# Side-chain choices in a minibinder for GrpE

The target is the nucleotide exchange factor GrpE from Pseudonocardiaceae.

Target sequence: MHDEPGHDDRPPETVDPVEAAPAPETTEEPEPEKAPDPVTELTEAVTALAAEVRQHHERAAARERVIDRLHAEVERLRAGEQNLLLRPITTDLQNLRNDLLHQARTLPAELTRQQVADLLESFALSAEQALERCGSTPISPQAGAEFSAREHRAVRVIPADDPAQHQRIAAVVSDGYLDTMTERVTVPARVHVYRWSEPTAPAEDNSPREGMSADV

Starting minibinder sequence: GVERYKREAREVIKKIIKIAERWRDPAFVRAMENLAESLKRSDGARLVRKLQAYRKRFALFAPALIEDASGYMDEVERILRRLDEEEERERRQ

Folding the sequences together gives this model.
Amino acid sequence: MHDEPGHDDRPPETVDPVEAAPAPETTEEPEPEKAPDPVTELTEAVTALAAEVRQHHERAAARERVIDRLHAEVERLRAGEQNLLLRPITTDLQNLRNDLLHQARTLPAELTRQQVADLLESFALSAEQALERCGSTPISPQAGAEFSAREHRAVRVIPADDPAQHQRIAAVVSDGYLDTMTERVTVPARVHVYRWSEPTAPAEDNSPREGMSADV
Amino acid sequence: GVERYKREAREVIKKIIKIAERWRDPAFVRAMENLAESLKRSDGARLVRKLQAYRKRFALFAPALIEDASGYMDEVERILRRLDEEEERERRQ
């Protein structure tokens, strides 16, 4: 073992010199060398500890002030960032509302069904702008496209007449939405899907195929 | 490639916006600004559909503006269709 703190660096024997000499002698005496006494050593140790505690308290107080400044700066930056993100979205929605009201006041006396549909679609595109600023992008499937369980939800199954239609989109009920930051589908598009089932007519082996010759 | 077509489309859209400002039609200005912003995130096929939908709407409510802007709107549509073709080509690689 080489780690004995080999030492008290002070000789132990030098601590015994305390005599109260009766000093009625009027002559100056050489004073004995002062021996360390326990009260003086304790007083010095307590004084040093008090200084360390004070210094620790001062450093802690300084750190608390830095922490408070950092918290205030974080709150200021967060509030400013949130306002910067929301302001363009709020502007898009305000403009959309104003455009809708303006169009309502200036509608032509007569519109076809298709013209009304085109107008509504145009305003849906304006709403899409605000969504895109939020990182939300529409999933807009088309009838005839392949069904994808990642992006679509089948809310109704339609019997298919042709095996090629199996798992193709028959109709779109509503668009879905994708979060472009995470690339996650947050709302799947709701669709009707075709399903083809192979006929299971085992008992009528004699059934003629009328489609070959009957349709005319 | 793709970024070149987007840059070209944005420049022509700016010209359309100047025409719409001369006609004092802020709704059309906002529609074209929305189209330009969508260049950042939408593919060419979607952008063509947006352009066509806005064109149909404003042909109803601002036919003279649409006629005045028609050359530039045709040019934007052409650029966006080339963008779509380029995006499809890159997907196949």

All structures and changes in binding described here are computed predictions, with no measurement behind them.

## The contacts around GrpE D99, H102 and L119

The first variant makes the mutation R57Y in binder helix 3 and is predicted to bind far more weakly than the starting design. R57 lies against target L119, S122 and F123, whereas with tyrosine the binder cannot be placed reliably. A flexible arginine may fit this mixed polar and nonpolar surface in a way a rigid ring cannot. The starting design remains the parent, the best design so far, on which the next variant is built.

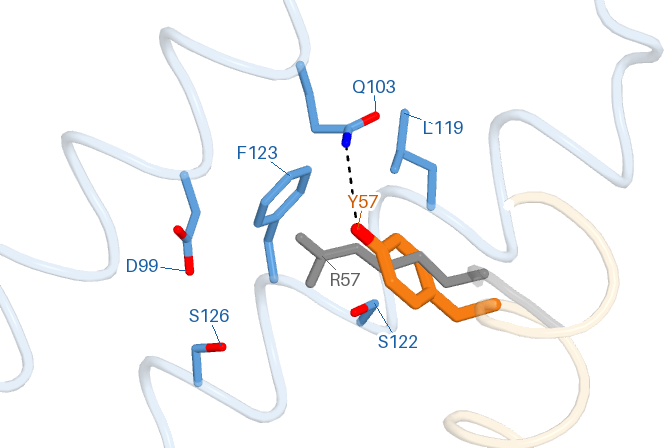
R57Y near target D99, Q103, L119, S122, F123 and S126, with the old side chain gray, the new one orange and target residues blue. These views use one predicted model apiece and draw its polar contacts as dashes; the discussion ignores those that don't recur across predictions.

A69V, in binder helix 4, leaves predicted binding about the same. Neither alanine nor valine makes a lasting contact with GrpE, so the added bulk has no apparent partner. The parent keeps A69.

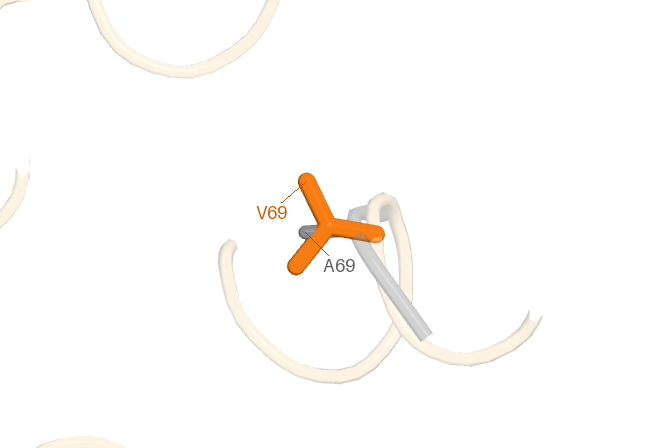
A69V, with no target residue near enough to be drawn.

In binder helix 2, A27F is expected to help. Alanine only grazes target D99, while phenylalanine reaches target H102, plausibly laying one ring against the other. Elsewhere, binder R41 gains a contact with target E132. This variant becomes the parent.

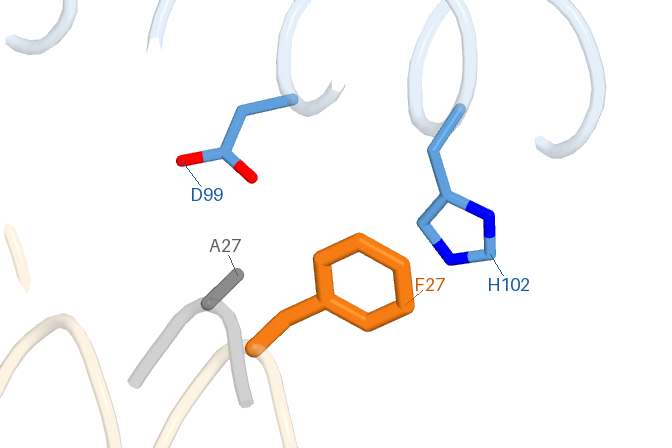
A27F beside target D99 and H102.

The variant with F61S, in binder helix 3, is predicted to bind more tightly. F61 rests against target Q103, T106, L107, P108 and L119, and serine merely brushes Q103 and T106, so the local contacts do not explain the gain. Farther away, binder N34 and A53 gain backbone hydrogen bonds with target Q129 and S122, respectively. Binder R46 forms a salt bridge with target E132, which loses its contacts with binder R41 and S42. Removing the ring may let the helices settle differently. F61S is carried forward.

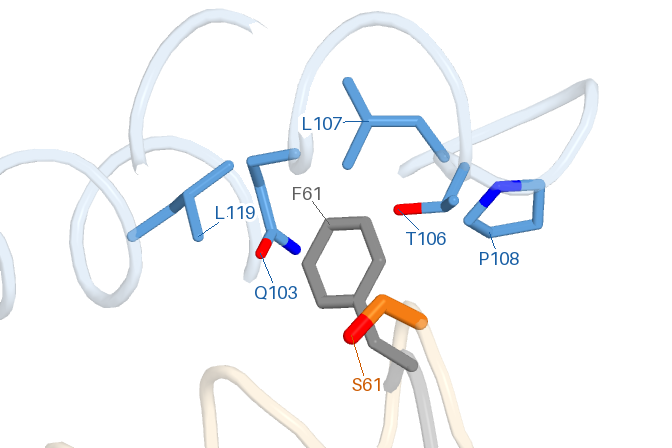
F61S with target Q103, T106, L107, P108 and L119.

Combining F27S with L60H is expected to give a much weaker binder. In the parent, F27 covers target D99 and H102, and L60 nestles against target P108, L111 and Q115. The variant has no dependable placement on GrpE. Both mutations replace a hydrophobic contact residue with a more polar one, and either or both could be responsible. Neither is kept.

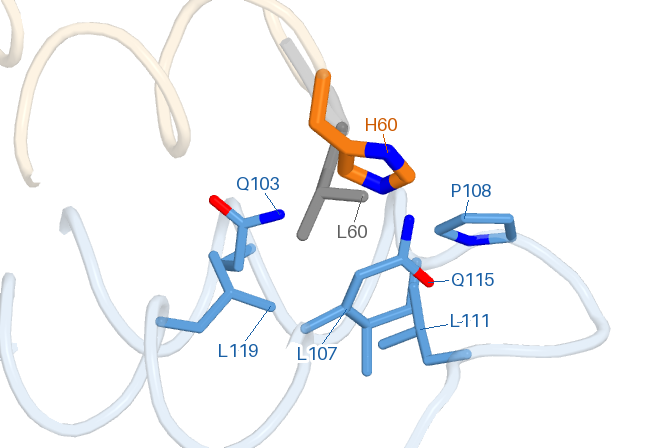
L60H among target Q103, L107, P108, L111, Q115 and L119.

F27L alone is expected to hurt badly. Leucine still meets target H102 but gives up D99. The binder also loses the R46 salt bridge to target E132, the R57 backbone hydrogen bond to target Q103 and the L60 contact with target P108, though it gains some other contacts. Hydrophobicity alone seems insufficient at position 27, perhaps because branched leucine offers histidine no flat face. F27 stays.

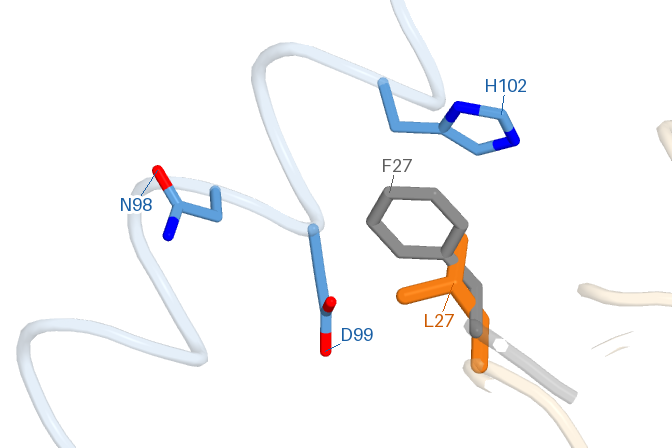
F27L near target N98, D99 and H102.

## The acidic patch at GrpE E128 and E132

Together, R46K and K50Y in binder helix 3 are expected to make a stronger binder. K46 preserves the salt bridges that arginine makes with target E128 and E132. At position 50, tyrosine trades lysine's salt bridge with E132 for a hydrogen bond and sets its ring against target L125 and Q129.

Binder S42 and Y54 also gain hydrogen bonds to target E132 and Q129, respectively, and binder R41 meets target R133. The pair may work by covering more surface while keeping a positive charge beside the glutamates, but neither mutation is tested alone. Both enter the parent.

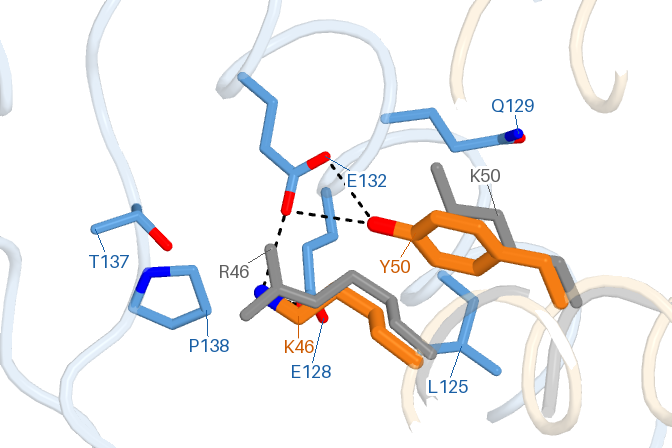
R46K and K50Y with target L125, E128, Q129, E132, T137 and P138.

## Binder helix 2 and the neighbouring helices

With F27R, predicted binding is essentially unchanged. Arginine keeps the contact with target H102 and makes a salt bridge with D99, but sits near the like charge of target R105. Other contacts show both gains and losses. Its flat guanidinium group may substitute for a ring against histidine, which leucine could not do. The parent retains F27.

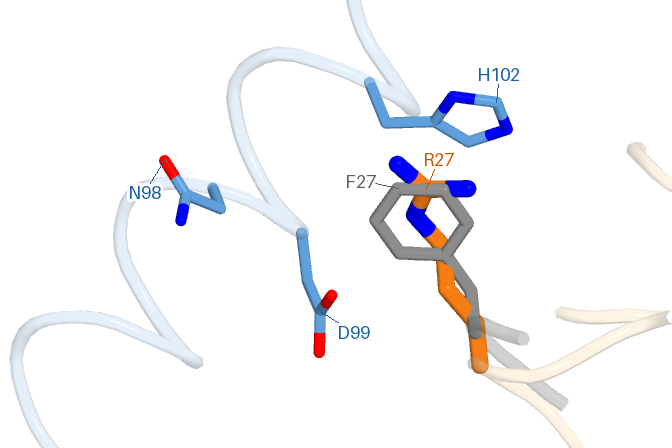
F27R beside target N98, D99 and H102.

The P63K variant, altered in binder helix 4, is predicted to bind far more weakly. P63 has no persistent contact with GrpE, yet with lysine the binder's placement becomes uncertain. Direct contacts do not explain this. Proline restricts the backbone and may help set the turn between helices 3 and 4. The mutation is dropped.

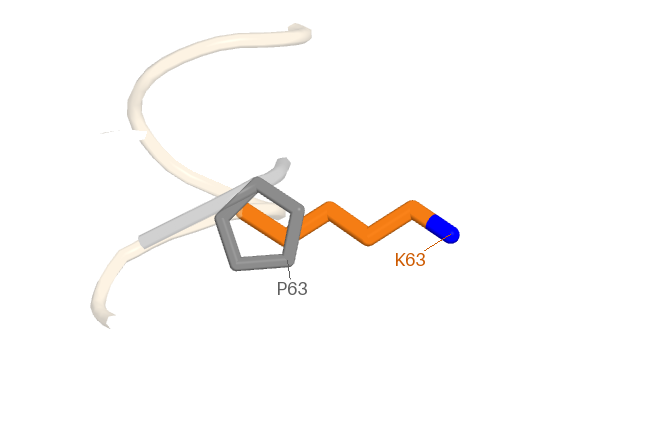
P63K, with no target residue within drawing distance.

N34T, in binder helix 2, is expected neither to help nor to hurt. The backbone hydrogen bond with target Q129 gives way to a packing contact with the same residue. Binder K46 gains a hydrogen bond to target T137, while binder R41 approaches the like charge of target R133. These changes may roughly cancel, and N34 stays.

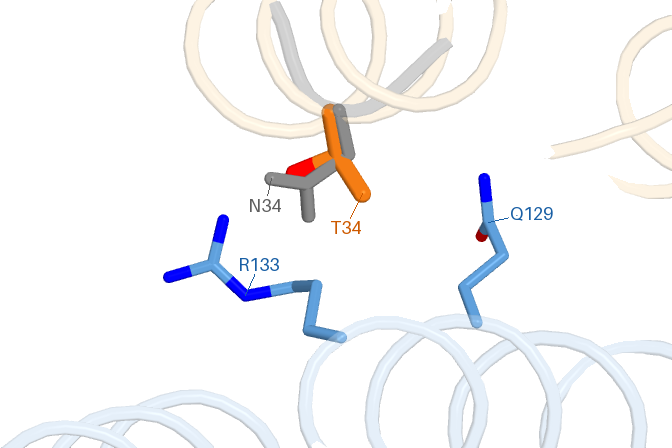
N34T near target Q129 and R133.

A variant carrying F27E and K46T is predicted to bind more weakly. E27 still touches target H102 but brings a negative charge close to target D99. T46 hardly reaches target E128 and E132, so lysine's salt bridges disappear, although binder R49 and Y50 pick up contacts with E128. Both mutations plausibly worsen the charge match, and their effects cannot be separated. The parent is unchanged.

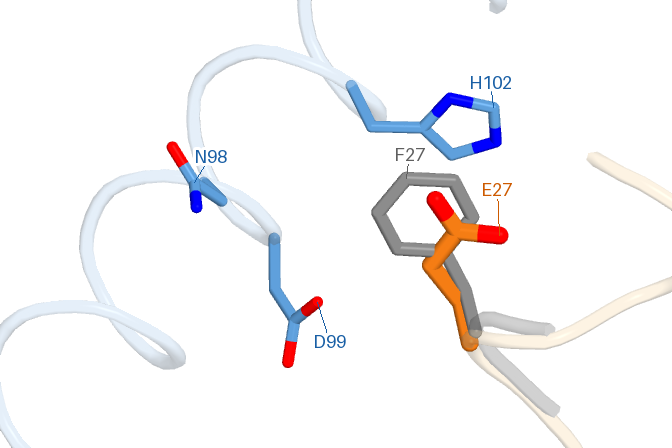
F27E with target N98, D99 and H102.

Pairing F27W with Y50F makes little difference to predicted binding. Tryptophan keeps a ring against target H102, though the D99 contact goes. F50 still lies against target L125 and Q129 but lacks the hydroxyl that bonds to E132, and binder N34 loses its backbone hydrogen bond to Q129. Unless the mutations offset each other, the ring at position 50 seems to matter more than its hydroxyl. Neither is adopted.

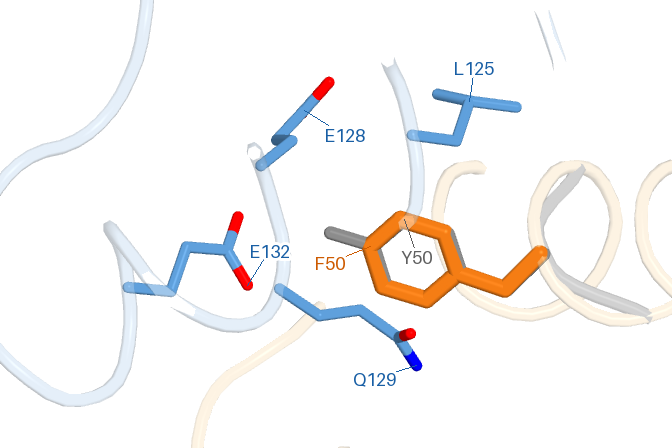
Y50F beside target L125, E128, Q129 and E132.

## The contacts around GrpE N95, E121 and Q129

R30E with Y54R is expected to yield a much weaker binder. In the parent, R30 leans on target N95 and forms a salt bridge with D99, while E30 has only a hydrogen bond to N95. R54 keeps a hydrogen bond to target Q129 but loses tyrosine's close packing there.

The binder also shifts, so that R57 loses its hydrogen bond to the backbone of target S122 and L60 parts from target L119. Charge reversal near D99 and loss of the ring are both plausible causes. Neither mutation is carried forward.

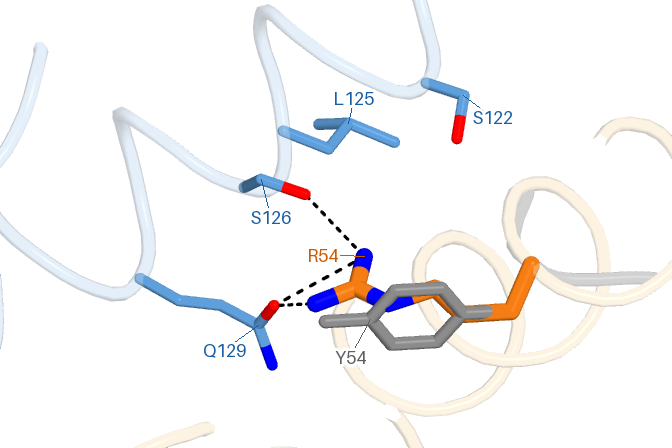
Y54R among target S122, L125, S126 and Q129.

The L35T variant, changed in binder helix 2, is predicted to bind about as tightly as the parent. Both side chains only skim target Q129, suggesting a minor role at the interface. Binder L60 loses its contact with target L119 at no evident cost. L35 is retained.

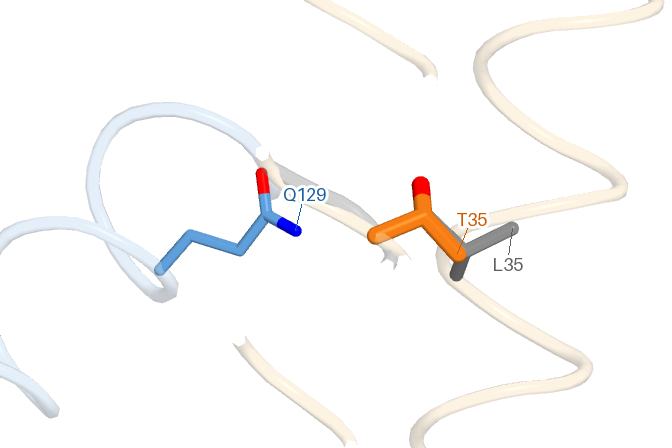
L35T next to target Q129.

No appreciable change in binding is predicted for R49K in binder helix 3. Arginine's salt bridge with target E121 is replaced by a glancing contact with target L125, and binder L60 again leaves target L119. This salt bridge appears dispensable, perhaps because water competes well for both charges. The parent keeps R49.

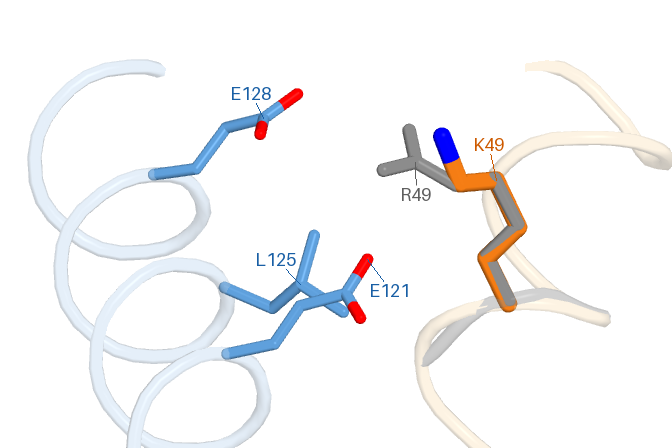
R49K near target E121, L125 and E128.

## The whole interface

The best design carries A27F, R46K, K50Y and F61S. It is predicted to bind far more tightly than the starting design, and its interface is modelled with confidence.

Final minibinder sequence: GVERYKREAREVIKKIIKIAERWRDPFFVRAMENLAESLKRSDGAKLVRYLQAYRKRFALSAPALIEDASGYMDEVERILRRLDEEEERERRQ

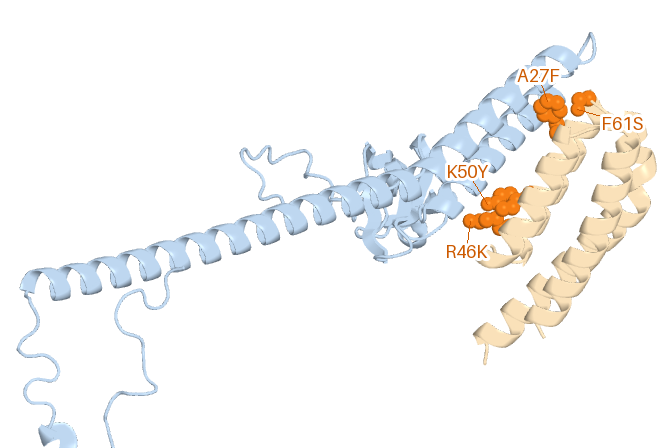
The final complex, with GrpE pale blue, the binder pale orange and side chains that differ from the start shown as orange spheres.

On binder helix 2, the predictions favor a large, flat group at position 27 against target H102. Phenylalanine and arginine serve about equally, and tryptophan appears tolerated in a paired variant. Beside it, binder R30 supplies a positive charge for target D99.

On binder helix 3, they favor keeping R57, which in the final model lies against target Q103, L119 and F123 and hydrogen bonds to S122 and S126. They also prefer serine to phenylalanine at position 61. Evidence from paired mutations points to a positive side chain at 46 for target E128 and E132, aromatic rings at 50 and 54 around target Q129, and leucine at 60 for the surface near target P108 and L111.

The predictions argue against leucine at binder position 27, tyrosine at 57 and, less directly, acidic side chains facing target D99. They also favor leaving binder P63 in place, even though it makes no steady contact with GrpE.